Q: The target is the putative anti-sigma-B factor antagonist from Legionella.

Target sequence: MTDFVFEPAERMTFATVDADRKRLSSFYRSAAQQGSITINLEKVQHCDSAGLALLIEAKRLARQFNRTCKITGMSRQLAALAEFCRVSNLLAND

Starting nanobody, numbered sequentially along the chain: EVQLVESGGGLVQAGGSLRLSCAASGSTSSVLESRWYRQAPGKQRELVASIASDGSTAYVDSVKGRFTISRDNAENTLYLQMNSLKPEDTAVYYCWDERKGRPPKSYWGQGTQVTVSS

The two are predicted to dock like this:
């Protein structure tokens, strides 16, 4: 079982999230991996609703593949955006 | 045709550092993602770190905080800075690229040995 830490770049926005989504999906689909992914948001300075959707998708993929997903390093600004969009419960760690 | 050549491996004592390089030649297509893998004797090849074109990274948890992946696009070179090395980091390290194309194509290096003595 191998755990990974994923660190998005400074921008998690409509223009950037497609590559991140592809990589996250490939990590979950690996048959040789039975681990979890930690998404460390410490580098993220800009996030829009597409960025939040990526995080929600990461949580959903983890459940689909019987894996866990932890989100760490969420700034107060990002947490406020998640609350404004009413998705804080979807991003909560267990 | 892209060729990837790793360098920078060697013998180092525990606690030491090494910097691996992976130079690409023969292609001008854009890199979509680069990865370092490693394979210890008797074990399967495992992903160590990756970096995408937007600068986002991923690491296996056992190396997080000790290893740093980076890429110099002007020099077409991928790096792995390895600090605080442990004997369990001993392996052959391979670089891997995925490059833009229809379909995208991936390439492997031939590997460089890293040996960490106690």
């Amino acid at each position: 079982m191998t755990d990974f830490v994923f660190e998005p770049a400074e921008r998690m926005t409509f223009a950037t999230v497609d590559a991140d989504r592809k990589r996250l999906s490939s990590f979950y689909r690996s048959a040789a991996q039975q681990g979890s992914i930690t998404i460390n948001l410490e580098k993220v300075q800009h996030c829009d609703s597409a960025g939040l959707a990526l995080l929600i998708e990461a949580k959903r993929l983890a459940r689909q593949f019987n894996r866990t997903c932890k989100i760490t390093g969420m700034s107060r600004q990002l947490a406020a955006l998640a609350e404004f969009c009413r998705v804080s419960n979807l991003l909560a760690n267990d | 045709e892209v060729q990837l050549v790793e360098s920078g491996g060697g013998l180092v004592q525990a606690g030491g550092s090494l910097r691996l390089s992976c130079a690409a030649s023969g292609s001008t297509s854009s890199v979509l993602e680069s990865r370092w893998y490693r394979q210890a004797p008797g074990k399967q090849r495992e992903l160590v770190a990756s970096i995408a074109s937007d600068g986002s990274t991923a690491y296996v948890d056992s190396v997080k905080g000790r290893f740093t992946i980076s890429r110099d696009n002007a020099e077409n070179t991928l790096y792995l800075q390895m600090n605080s090395l442990k004997p369990e980091d001993t392996a052959v390290y391979y670089c891997w690229d995925e490059r833009k194309g229809r379909p995208p194509k991936s390439y492997w290096g031939q590997g460089t040995q890293v040996t960490v003595s106690s």

A: Every structure and every effect on binding here is a computed prediction, not a measurement.

Q: The first trial is A52W, in the binder's CDR2, where alanine rests against the target's R23. What happens?

A: It is predicted to be highly beneficial and becomes the parent. Tryptophan reaches target F6 and F27 as well as R23, probably covering nonpolar surface that alanine cannot. Binder E33 and S50 lose their bonds to R23, while binder D54 gains a salt bridge with it.

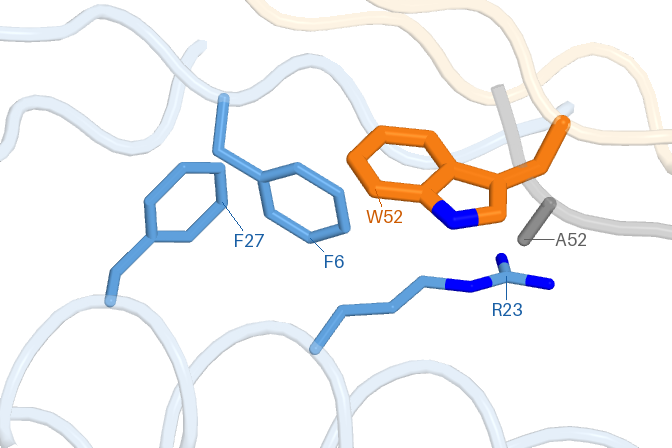
A52W near target F6, R23 and F27, with the old side chain gray, the new one orange and target residues blue. Throughout, dashed lines are the polar contacts of just the one model drawn; some don't hold up in repeat predictions, and the text doesn't count them.

Q: Binder T57 pairs its backbone with target E7 and also hydrogen-bonds to E7 and K43. What about T57K?

A: The mutation is predicted to be neutral, so the parent stays. The backbone pairing survives, but the other bonds go and lysine sits near the like-charged K43. The threonine hydroxyl seems dispensable.

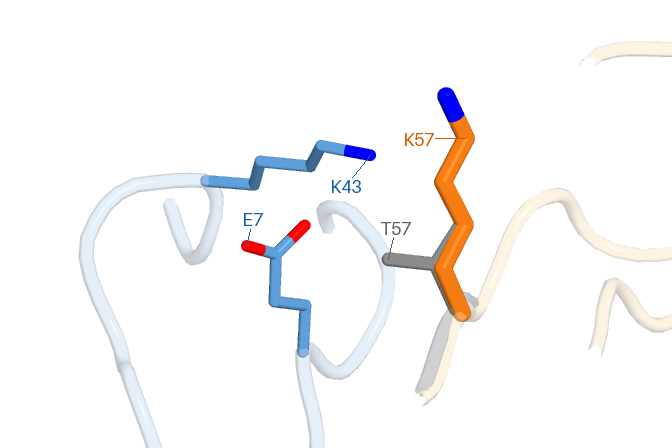
T57K beside target E7 and K43.

Q: And Y59I? The binder's tyrosine lies against target E7, with its backbone bonded to target V5.

A: Little change in affinity is expected, and it is not kept. Isoleucine gives up the E7 contact but retains the backbone bond, suggesting that the ring contributes little.

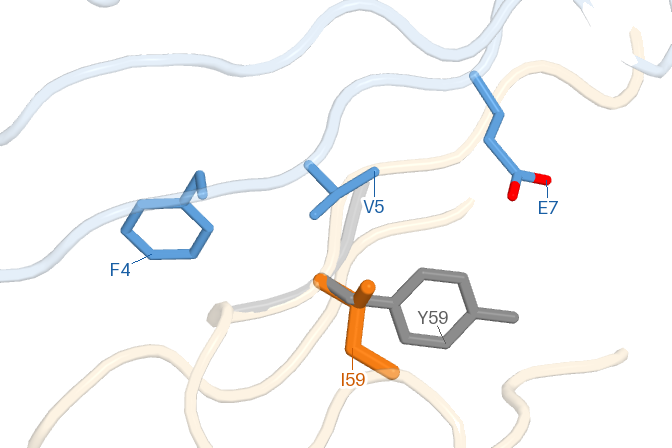
Y59I with target F4, V5 and E7.

Q: Binder A58 touches the target's F6 and F27. How does A58Y fare?

A: It is expected to be a much weaker binder, with no reliable placement on the target. A rigid, bulky ring may not fit against those phenylalanines.

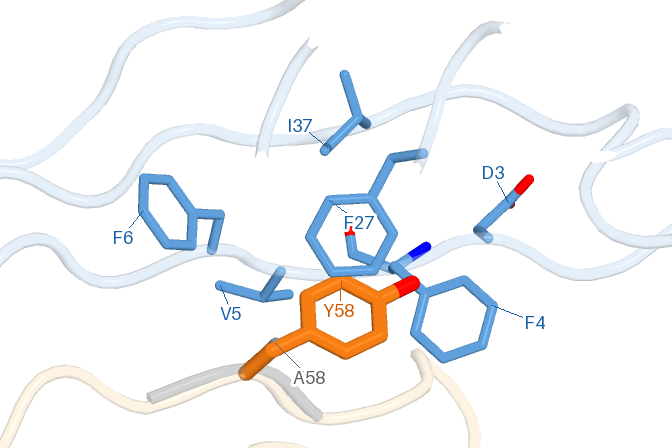
A58Y overlaid on the parent's pose, near target F4, F6, F27 and I37.

Q: What about A58S, at that same contact with F6 and F27?

A: This is predicted to be strongly deleterious, and the binding mode is again uncertain. Serine is close to alanine in size, so the likely cost is placing a hydroxyl against a nonpolar surface.

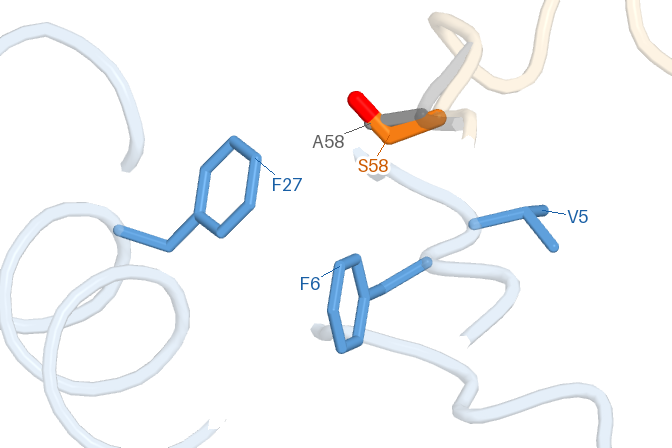
A58S overlaid on the parent's pose, near target V5, F6 and F27.

Q: Next is W52D, replacing the binder's ring that lies on target F6, R23 and F27.

A: Affinity is expected to fall sharply, and no dependable complex emerges. Aspartate could in principle pair with R23, but it probably sacrifices the aromatic packing and brings more negative charge near target D20.

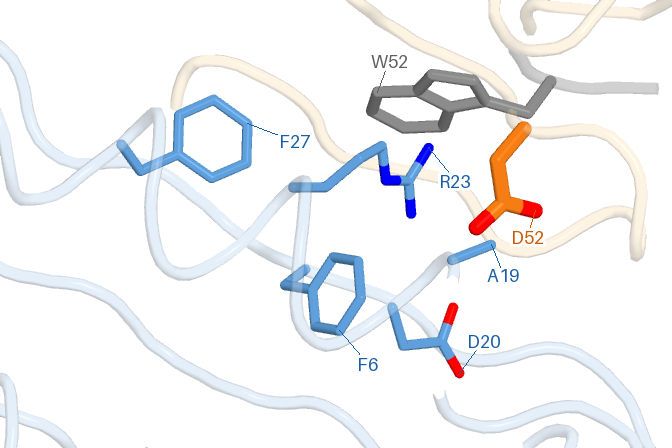
W52D with target F6, D20, R23 and F27.

Q: What does T57V do to the binder threonine's hydrogen bonds with target E7 and K43?

A: The predicted effect on binding is neutral, leaving the parent unchanged. Valine preserves the backbone pairing and leans against E7. It has threonine's shape without the hydroxyl, again suggesting that the side-chain bonds are optional.

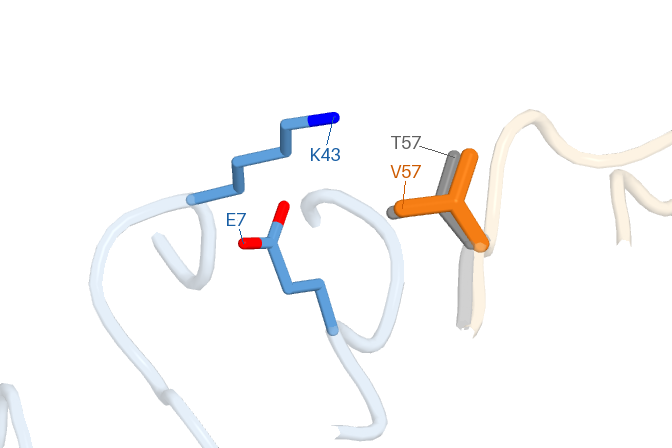
T57V beside target E7 and K43.

Q: Binder S56 nestles against target F6 and P8, hydrogen-bonding to R23 and the backbone of A9. What about S56T?

A: It is expected neither to help nor to hurt, and serine stays. Threonine makes the same contacts, so there appears to be room for an extra methyl group.

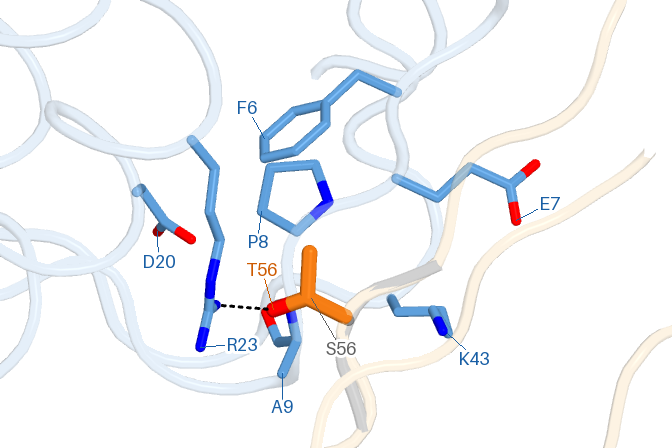
S56T among target F6, P8, A9 and R23.

Q: And T57P, where the binder's backbone pairs with target E7?

A: A large reduction in affinity is predicted, with no convincing pose. Unlike lysine and valine, proline lacks a backbone NH and restricts the chain's shape, which probably breaks the pairing with the target's strand.

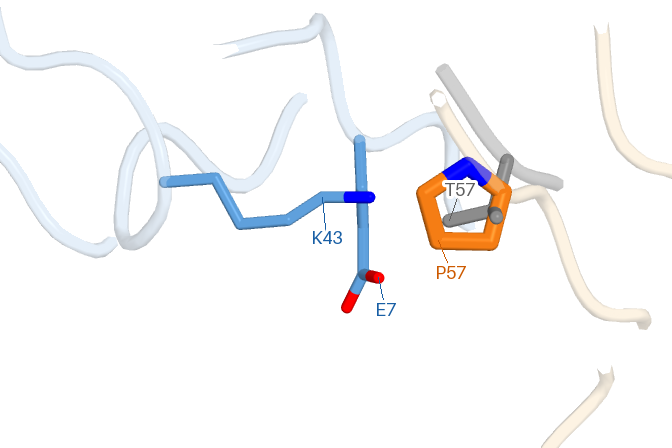
T57P overlaid on the parent's pose, beside target E7 and K43.

Q: How does A58M do, replacing the binder alanine that touches target F6 and F27?

A: It is expected to enhance affinity, and the parent now carries A52W/A58M. Methionine contacts target F4 and F6, although binder W52 slips away from F27. A flexible, nonpolar chain can presumably adapt to this aromatic patch in a way tyrosine cannot.

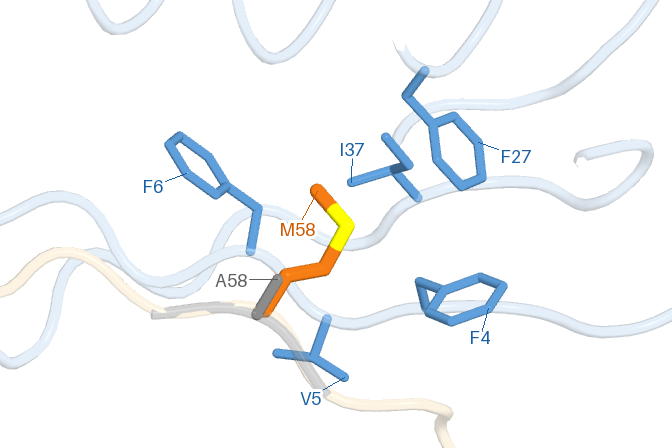
A58M with target F4, F6, F27 and I37.

Q: In this parent, binder W52 rests on target F6 and R23. What follows from W52A?

A: The reversion is predicted to be deleterious and is dropped. Alanine touches only R23, which trades its bond to binder D54 for bonds to binder E33 and S50. Those apparently cannot make up for losing the ring.

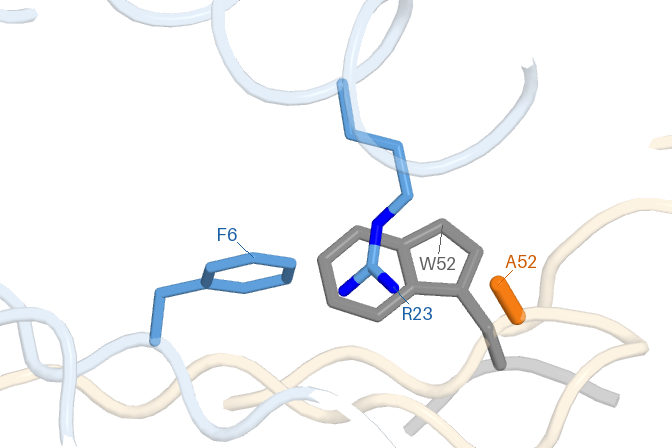
W52A near target F6 and R23.

Q: Next is S56W. The binder's serine sits against target F6 and P8 and bonds to R23.

A: This is expected to hurt badly, and the nanobody finds no well-defined position. Tryptophan is probably too large for the site, and it removes the hydroxyl that serine and threonine share.

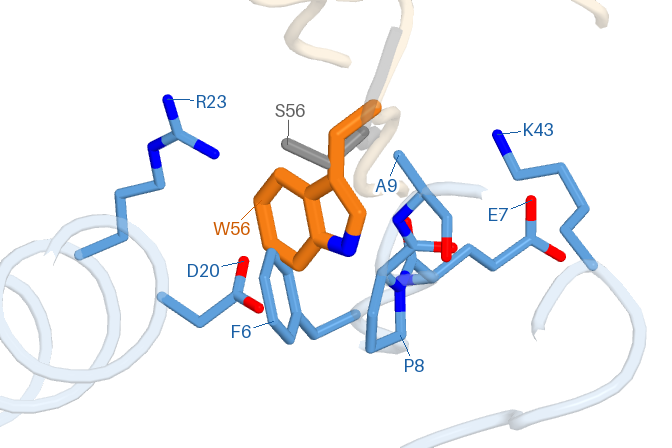
S56W overlaid on the parent's pose, among target F6, P8 and R23.

Q: What about D54Q/S56K? Binder D54 forms a salt bridge with target R23, near the like-charged D20, and binder S56 also bonds to R23.

A: The pair is predicted to be highly deleterious, leaving no trustworthy pose. Removing a negative charge and adding a positive one beside R23 could explain it, though the two effects cannot be separated.

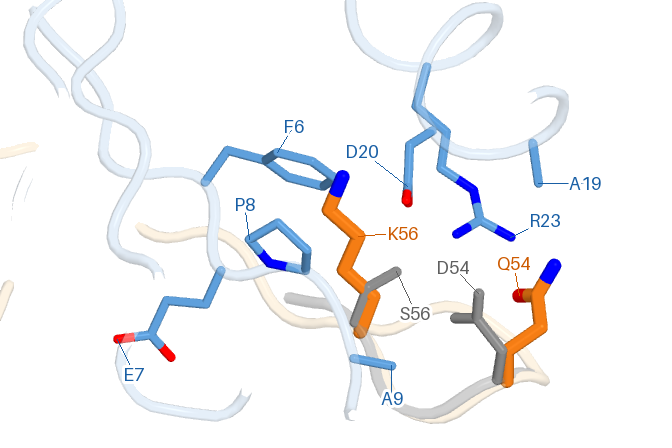
D54Q/S56K overlaid on the parent's pose, near target F6, P8, D20 and R23.

Q: And T57K/M58E? Binder T57 bonds to target E7, while binder M58 lies on target F4 and F6.

A: A far weaker binder is expected, with its placement unresolved. T57K was neutral on an earlier parent, so a charged glutamate against the phenylalanines is the likelier cause, but M58E is not tested alone.

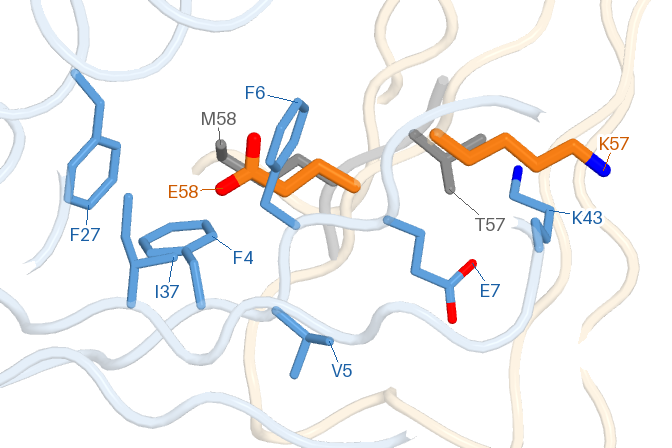
T57K/M58E overlaid on the parent's pose, near target F4, F6, E7 and K43.

Q: Next is T57V/Y59K. Binder T57 bonds to target E7, and the backbone of binder Y59 bonds to target V5.

A: Together they are expected to help, and both join the parent. The backbone bonds persist, V57 rests on E7, and K59 takes over the salt bridge to E7 from binder K64. Lysine may be a better-placed partner at 59, and T57V alone was neutral earlier, but this trial cannot divide the credit.

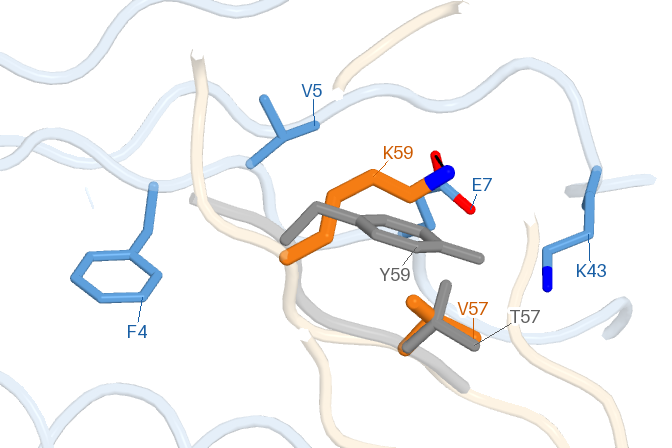
T57V/Y59K with target V5, E7 and K43.

Q: What about K59W, replacing the binder lysine that pairs with target E7?

A: It is predicted to reduce affinity, so lysine stays. Tryptophan keeps the backbone bond and lies across target V5 and E7, but the salt bridge is gone. Charge pairing seems more valuable here than extra packing.

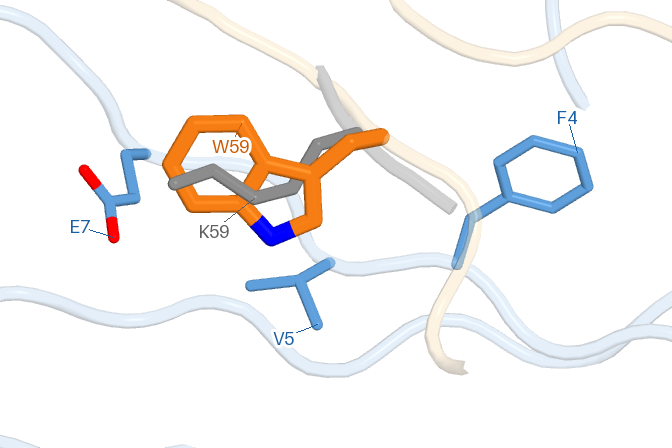
K59W with target F4, V5 and E7.

Q: How does S56T fare on this parent, where binder S56 touches target F6 and P8 and bonds to R23?

A: It is again predicted to be neutral and is not adopted. Threonine leans on R23 instead of P8 while retaining the F6 contact and the hydrogen bond, so either small hydroxyl side chain seems adequate.

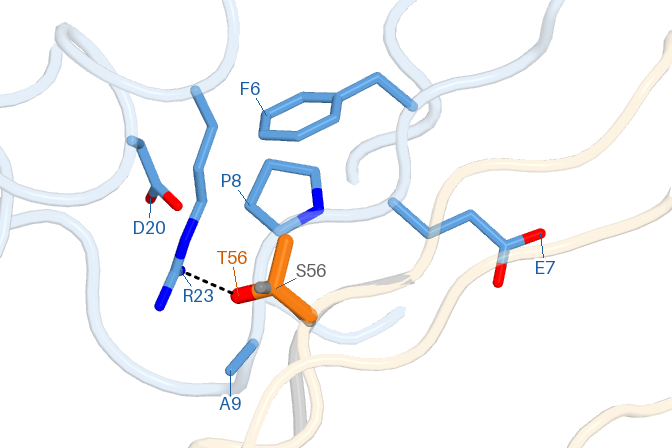
S56T among target F6, P8 and R23.

Q: And G55R/S56L? Binder G55 bonds through its backbone to target K43, next to the S56 contacts with target F6, P8 and R23.

A: Much weaker binding is expected, and no clear complex forms. Arginine may strain the turn or repel K43, while leucine adds bulk and cannot hydrogen-bond to R23. Either or both could be responsible.

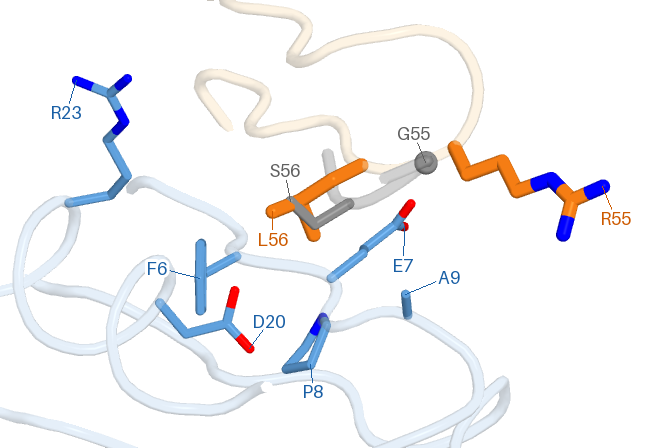
G55R/S56L overlaid on the parent's pose, near target F6, P8 and R23.

Q: What about M58F? In this parent, the binder's methionine touches target F4, F6 and F27.

A: It is predicted to be strongly deleterious and is set aside. Phenylalanine keeps those neighbors and also reaches target I37, so the contacts alone do not explain the loss. As with tyrosine, a rigid ring may fit poorly.

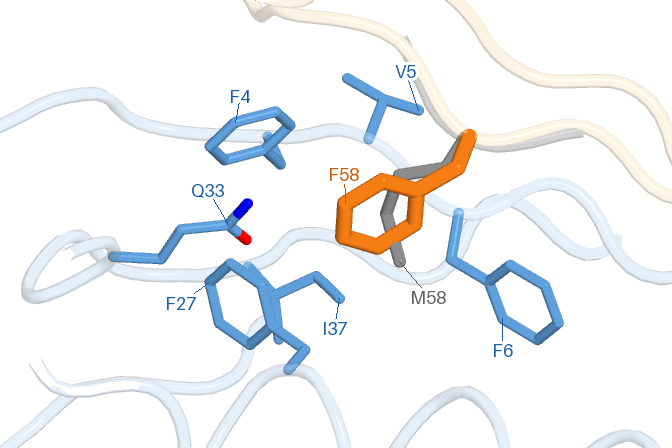
M58F with target F4, F6, F27 and I37.

Q: Which design is best overall?

A: It carries A52W/T57V/A58M/Y59K and is expected to be a much stronger binder than the start, with a confidently modelled interface.

Its sequence is: EVQLVESGGGLVQAGGSLRLSCAASGSTSSVLESRWYRQAPGKQRELVASIWSDGSVMKVDSVKGRFTISRDNAENTLYLQMNSLKPEDTAVYYCWDERKGRPPKSYWGQGTQVTVSS

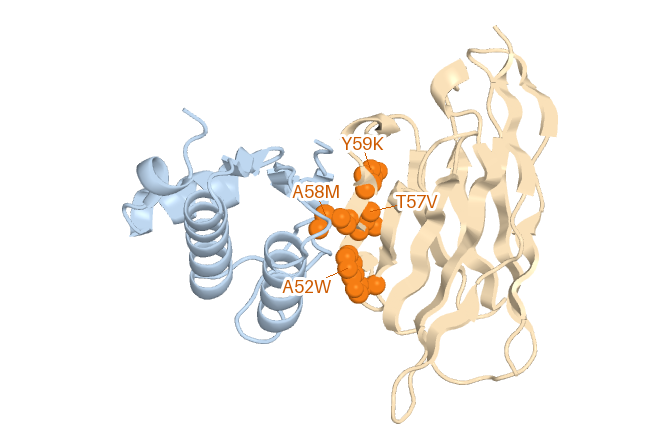
The final complex, with the target pale blue, the binder pale orange and the mutated side chains as orange spheres.

Q: What does this target want from a binder?

A: The predictions favor a CDR2 that runs along the target's strand, with binder 57, 59 and neighboring framework residue 61 pairing their backbones with target E7, V5 and D3. Position 57 accepts threonine, valine or lysine, but proline is best avoided.

Binder 58 does best with a flexible, nonpolar methionine against target F4, F6 and F27. Alanine is tolerated, while serine, aromatic rings and probably glutamate are disfavored. At binder 52, tryptophan is preferred to alanine or aspartate, although in the final model it rests only on target R23.

Around that arginine, the predictions favor a small serine or threonine at binder 56 over anything bulky. Keeping binder D54 and G55 looks prudent, though each is changed only alongside 56. At binder 59, with valine at 57, they favor a lysine that can form a salt bridge with target E7.